The target was a DUF3558 domain-containing protein from Micromonospora: MLDFRPLSEVFGAVGRQQHQARAVGGTSNLTCASTLGQLPHGVVVTVQATVGPPDSGRVMYEGLRRVYDETESLTDIAELGAGAYQYDDAAGRHVVVYDANLYLTLTAAPLRLNAAPRNDLAEPMSHVAAAALTALRA

The starting design was a 64-residue minibinder: MTREEIIFKYAYNSSEVLEMEQEDFKKYLKEGMSASEAMRLYKEKTYKLEIEYYEKLVKELEEL

The two are predicted to dock like this:
């Protein structure tokens, strides 16, 4: 179970979490999603975590960051995992973080197309990502 | 479809797109796929699919 409560202060009630876990080779993937709030100003929050061999989180993070940096405006997030950044695109706000063998993405997708980017999501999103890191180490 | 079923469908589809992206990146890392090709796959394949699934999510929720 992941803790989406930091975002509930912005969007409202946390919906039911849905989970999927899958293992392929030495890699495990976990996806969790929930809604917060209601149409038209809520979001769907999705967490995807990839757990792989030692150092695999850093390798994935550094490699995919180079790909995203060509098209997105990335902003570093201090003191979250071993490295983290955020960006906005048509599907909302994204946070990417790694720590050792963990690669994690967090997305808050608005329940309304073409919603303006919000400037009040950075701290709540960072807190959700940090809680997810803690839960996945346990 | 219920609200929860629509959200689960989106989460499932979104997770498949992210896995595709990671698999394509592993080819970049291991097989010598160029950075240009990795970027093209992101822009023309995985990003496009993610946006399509997100737009379907919102449309289906509005129709409830």
């Amino acid at each position: 179970m992941l803790d989406f409560r930091p975002l509930s202060e912005v969007f409202g009630a946390v919906g039911r979490q849905q989970h999927q876990a899958r293992a392929v080779g030495g890699t495990s993937n976990l996806t969790c999603a929930s809604t917060l709030g209601q149409l038209p100003h809520g979001v769907v929050v999705t967490v995807q975590a990839t757990v792989g061999p030692p150092d695999s989180g850093r390798v994935m993070y550094e490699g995919l960051r180079r790909v995203y940096d060509e098209t997105e405006s990335l902003t570093d997030i201090a003191e979250l995992g071993a490295g983290a950044y955020q960006y906005d695109d048509a599907a909302g706000r994204h946070v990417v973080v790694y720590d050792a063998n963990l690669y994690l993405t967090l997305t808050a997708a608005p329940l309304r197309l073409n919603a303006a980017p919000r400037n009040d999501l950075a701290e709540p999103m960072s807190h959700v990502a940090a809680a997810a890191l803690t839960a996945l180490r346990a | 479809m219920t609200r929860e079923e629509i959200i689960f469908k989106y989460a499932y589809n979104s997770s498949e797109v992210l896995e595709m992206e990671q698999e394509d990146f592993k080819k970049y890392l291991k097989e010598g796929m160029s950075a240009s090709e990795a970027m093209r796959l992101y822009k023309e394949k995985t990003y496009k699919l993610e946006i399509e699934y997100y737009e379907k999510l919102v449309k289906e929720l509005e129709e409830l």

The site spanned a face of the target's strands, a helical stretch from Val59 to Thr71, and nearby loops. The binder's first helix lay mostly along the strands, while its second met the helical stretch and the loops around target Ala91 and Leu113. All structures and binding outcomes here were computed, and none was measured.

The first candidate changed Glu19 to Gln, Glu21 to Met and Glu55 to Asp, and scored far below the starting design. Glu19 had formed a salt bridge with target Arg22, Glu21 had hydrogen-bonded to target Tyr68, and Glu55 had rested on target Leu113. Losing the acidic groups at 19 and 21 may have mattered, but no reliable pose emerged to separate the effects.

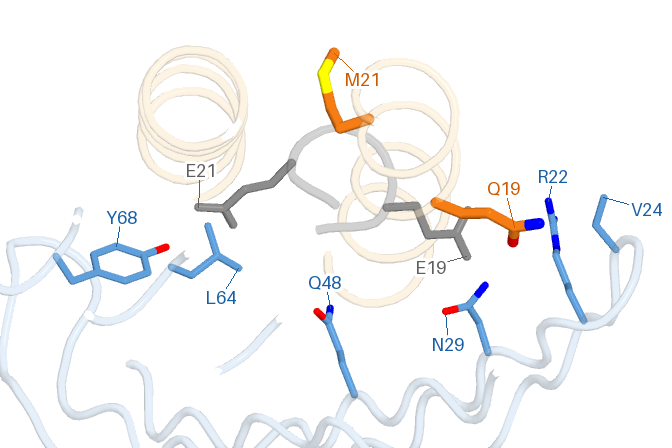
Glu19 to Gln and Glu21 to Met near target Arg22 and Tyr68, with old side chains gray, new ones orange and target residues blue. Only one of the repeated predictions is pictured each time, with dashes for its possible hydrogen bonds; the text counts only contacts that most of the models share.

Mutating Tyr54 to Gln was predicted to destabilize the complex severely. The tyrosine had nestled among target Ala90, Ala91, Ala109, Pro110 and Leu113, hydrogen-bonding to the backbone of Pro110 and Arg112. The model could not place this candidate with confidence; glutamine probably lacked the reach and flat nonpolar surface those loops needed.

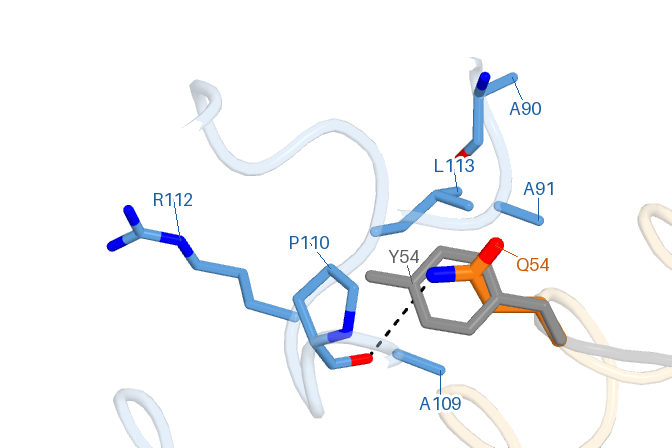
Tyr54 to Gln beside target Ala91, Ala109, Pro110 and Leu113.

With Tyr12 changed to Phe, computed binding went up sharply. The tyrosine had lain against target Gln20, whereas phenylalanine also reached Gln18, His19 and Thr31. Shedding the hydroxyl probably let the ring settle closer to the strands, outweighing some contacts lost along the second helix. This became the working design.

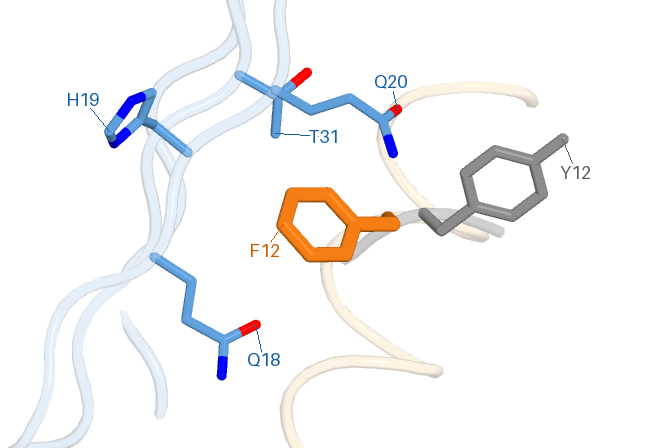
Tyr12 to Phe with target Gln18, His19, Gln20 and Thr31.

Changing Met39 to Tyr made the modelled interaction weaker. The side chain left target Val67 and Glu70 for Gly63 and Leu64, and hydrogen-bonded to the backbone of Val59. New salt bridges formed nearby, but binder Leu18 and Gln22 lost contacts, so accommodating the ring may have cost the first helix some of its fit.

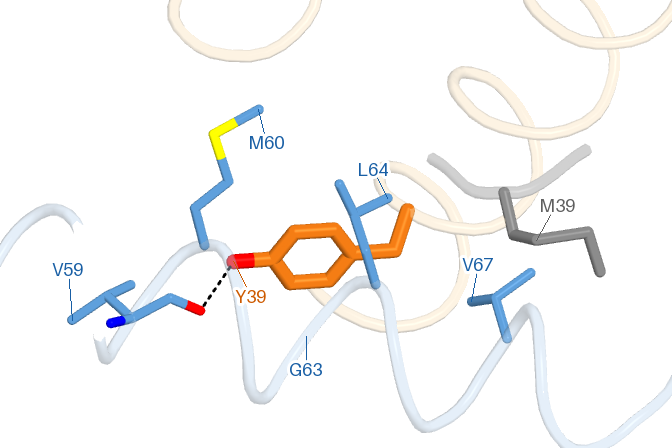
Met39 to Tyr near target Val59, Gly63 and Leu64, with the old binder overlaid on the new pose.

A candidate combining Glu4 to Asp, Ala11 to Tyr and Phe12 to His was far inferior by the score, and its placement was uncertain. Aspartate shortened a side chain that had paired with target Arg16, and histidine made the ring at 12 more polar. Tyrosine may also have crowded the space Ala11 had occupied over target Thr31 and Ala33.

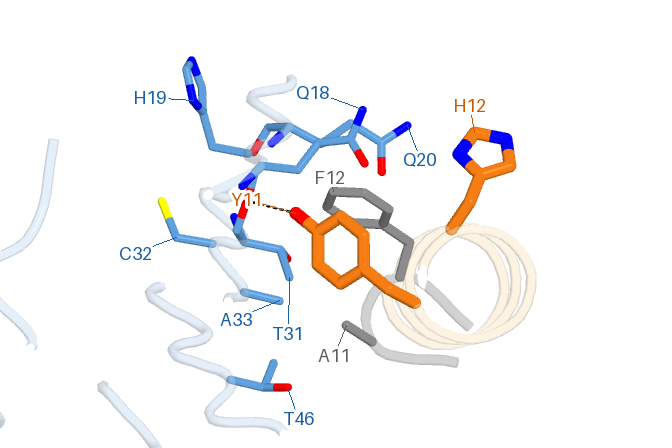
Ala11 to Tyr and Phe12 to His near target Gln18, Gln20, Thr31 and Ala33.

Ala11 to Val, Met39 to Tyr and Glu55 to Lys together were predicted to stabilize the complex, and all were carried forward. Valine made firmer contact with target Ala33 than alanine had, while Lys55 only grazed target Leu113. Tyr39 again bonded to the target's Val59 backbone, now lying over Met60, Gly63 and Leu64. Since Tyr39 alone had lowered the score, the gain apparently needed at least one of its companions.

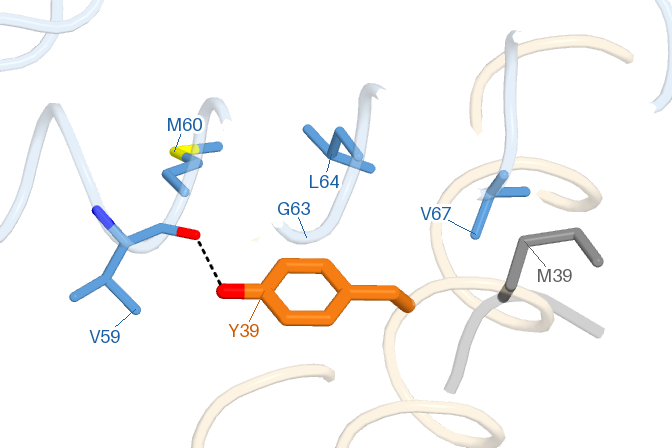
Met39 to Tyr near target Val59, Met60, Gly63 and Leu64, with the old binder superposed on the new pose.

Computed binding went down steeply with Glu16 to Ser, Tyr42 to Leu and Lys55 to Leu. Leu42 did not keep the tyrosine's contacts with target Met60 and Leu64, and binder Tyr39 and Tyr54 each lost backbone hydrogen bonding. Positions 16 and 55 had touched the target only lightly, making the missing ring a plausible, though unproven, cause.

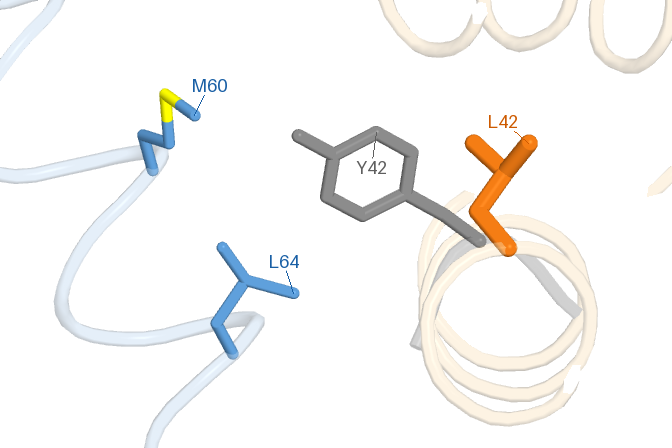
Tyr42 to Leu beside target Met60 and Leu64.

The combination of Ser14 to Val, Leu18 to Ile and Lys43 to Arg scored about level with the working design. Arg43 stayed against target Val67 and Tyr68, trading a hydrogen bond to Thr71 for a salt bridge with Glu72, perhaps an even exchange. Ile18 sat more firmly on target Gln48, and position 14 remained off the interface.

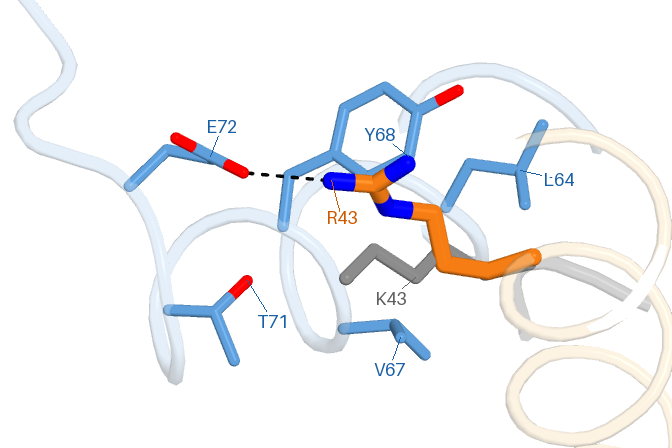
Lys43 to Arg with target Val67, Tyr68, Thr71 and Glu72.

When Ser15 went to Phe, Tyr39 to Met and Tyr54 to Lys, the modelled interaction got much weaker. The binder adopted a different pose, with Phe15 spreading beyond target Thr31 and Met39 moving to target Pro53 and Ser56. Lys54 left its loop pocket to pair with target Glu72 and Asp89. These new contacts apparently could not replace those of the tyrosines.

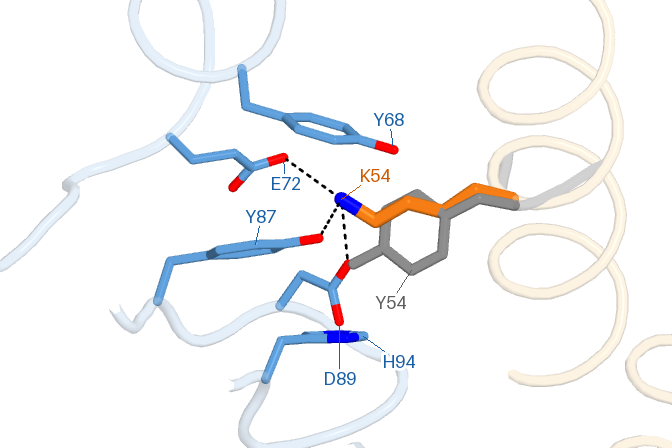
Tyr54 to Lys near target Tyr68, Glu72, Tyr87 and Asp89, with the old binder laid over the new pose.

Tyr10 to Arg, Glu16 to Pro and Arg40 to Lys gave a candidate that scored far below the working design. Arg40 had touched target Val67 and paired with Glu70, while the other positions made only glancing contact. No dependable pose was found. Proline may have disrupted the first helix, since it cannot donate a backbone hydrogen bond.

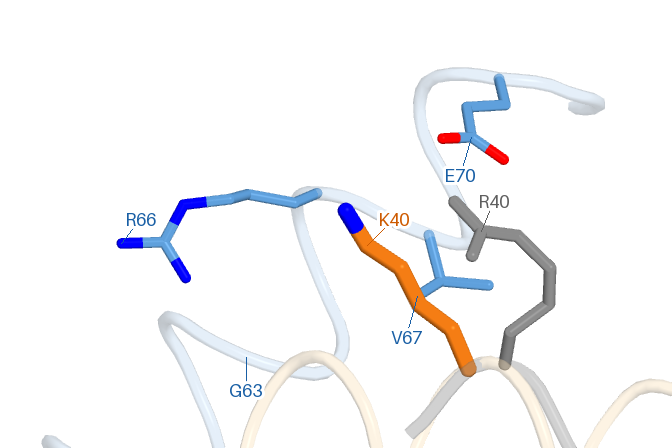
Arg40 to Lys near target Val67 and Glu70, with the candidate placed on the earlier design's pose.

Tyr42 to Phe left computed binding essentially unchanged. The ring kept its contact with target Leu64, though not Met60, suggesting that the hydroxyl was dispensable.

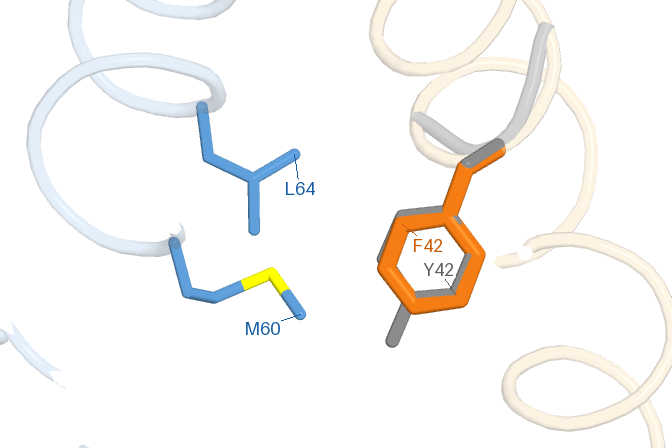
Tyr42 to Phe next to target Met60 and Leu64.

The candidate with Arg3 to Ala, Leu18 to Ile and Lys43 to Arg was superior by the score and became the working design. Ala3 kept arginine's contacts with target Leu39 and Pro40, Ile18 only brushed target Gln48, and Arg43 again paired with target Glu72. The latter two mutations had brought no gain alongside Val14, which pointed tentatively to position 3. A small nonpolar residue may have suited that loop, but the contacts did not explain the improvement.

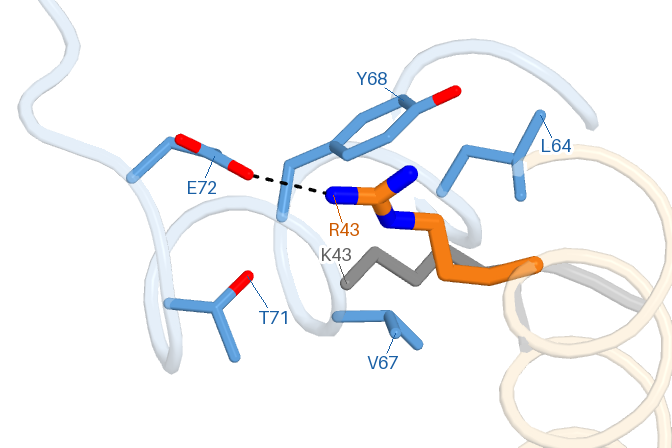
Lys43 to Arg among target Val67, Tyr68, Thr71 and Glu72.

Together, Glu4 to Gly, Ile7 to Thr and Tyr54 to Phe were predicted to destabilize the complex. Glycine gave up the salt bridge with target Arg16. Threonine kept target Val44 but lost isoleucine's contacts with Thr35, Leu39 and Leu111. Phe54 remained in its pocket but had no hydroxyl to bond to the target backbone. Any of these losses could have contributed.

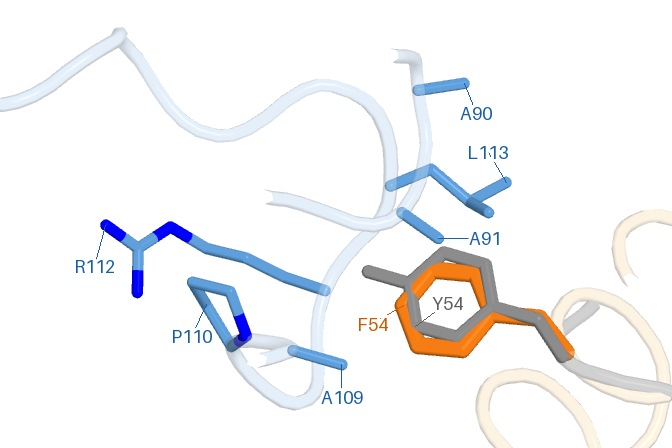
Tyr54 to Phe with target Ala91, Pro110, Arg112 and Leu113.

Lys9 to Ser, Ser15 to Ala and Leu29 to Ile made little difference to the modelled interaction. Alanine sat on target Thr31 as serine had, and the other positions had no lasting target contact before or after.

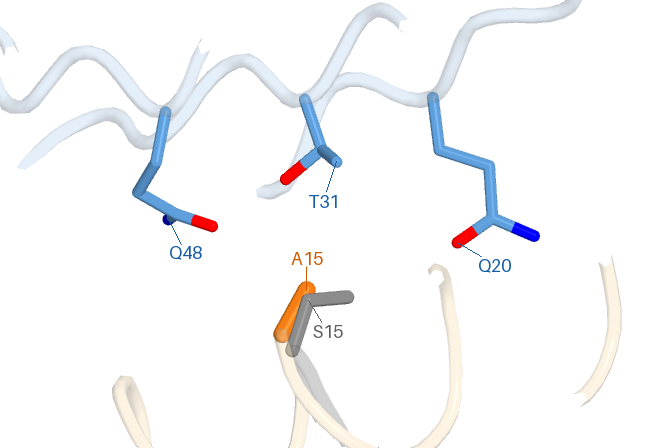
Ser15 to Ala near target Gln20, Thr31 and Gln48.

The score also held steady with Phe25 to Leu, Lys27 to Arg and Lys45 to Glu. None of these positions engaged the target consistently, which probably explained why even a charge reversal was tolerated. Phe25 had touched the target's helix in the starting design but no longer did.

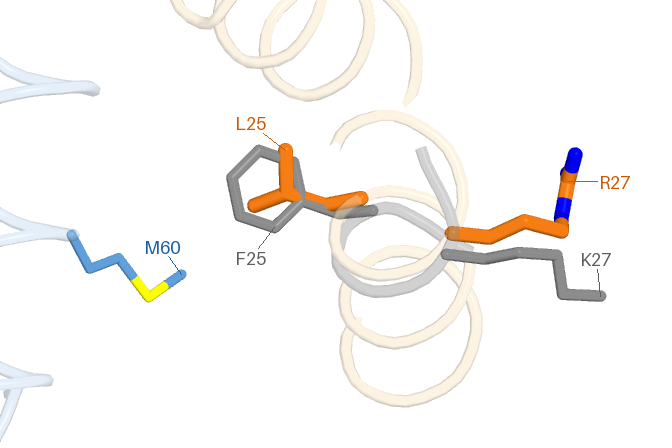
Phe25 to Leu and Lys27 to Arg, with target Met60.

Computed binding stayed about the same after Leu29 to Ile, Tyr42 to Phe and Glu44 to Arg. Either ring at 42 rested on target Leu64, while positions 29 and 44 stayed clear of the target.

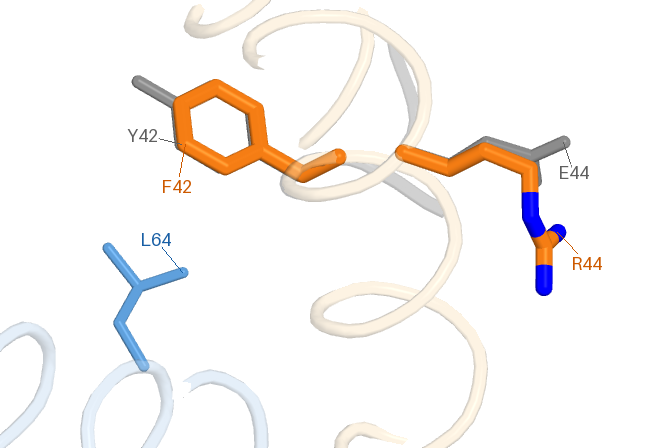
Tyr42 to Phe and Glu44 to Arg, with target Leu64.

Ser14 to Val, Ser15 to Ala and Phe25 to Leu scored on a par with the working design. Of these positions only 15 contacted the target, at Thr31, where either small side chain seemed adequate.

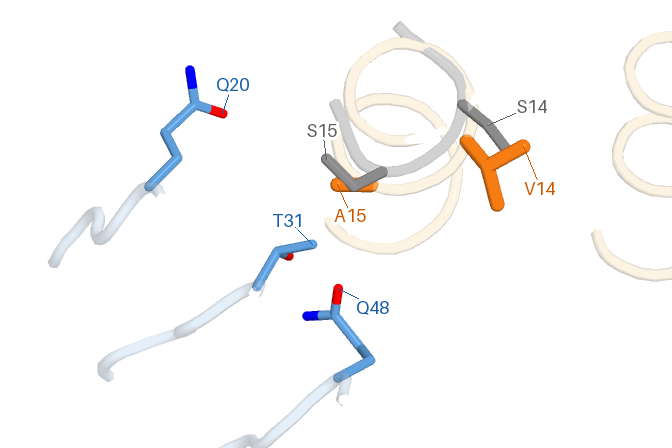
Ser15 to Ala and Ser14 to Val near target Gln20, Thr31 and Gln48.

The best design overall carried Ala3, Val11, Phe12, Ile18, Tyr39, Arg43 and Lys55, and scored far above the start with a confidently predicted interface: MTAEEIIFKYVFNSSEVIEMEQEDFKKYLKEGMSASEAYRLYREKTYKLEIEYYKKLVKELEEL

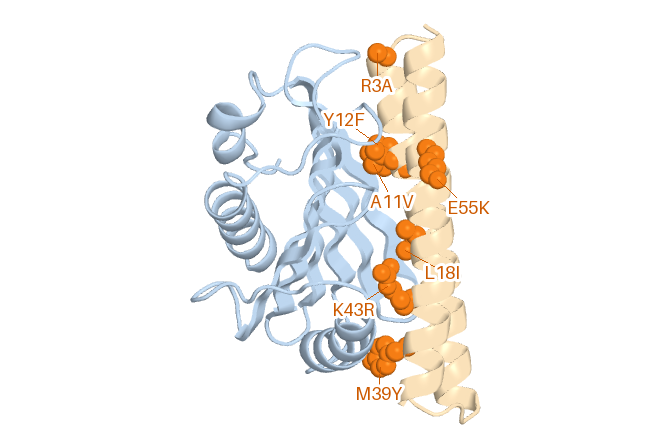
The final complex, with the target pale blue, the binder pale orange and side chains differing from the start as orange spheres.

The predictions favored aromatic anchors, most clearly Phe12 against the target's strands at Gln18 to Gln20, and Tyr54 in the loops around target Ala109 and Leu113, where it could also bond to the backbone. Against the target's helix, position 42 accepted Tyr or Phe, while Tyr39 was favored only in combination. The best design also placed nonpolar Ile7 on target Val44 and Leu111, and kept binder positions 3, 11 and 15 small. Its charges complemented the site: binder Glu4 met target Arg16, Glu16 and Glu19 met Arg22, and Arg40 and Arg43 met Glu70 and Glu72, although none was tested alone.

The predictions argued against replacing Tyr54. More tentatively, from combined mutations, they disfavored large rings at 11 or 15, histidine at 12, leucine at 42, proline within the first helix, and removing those acidic partners. Binder positions without steady target contact, such as 9, 14, 27, 29, 44 and 45, tolerated the changes tried.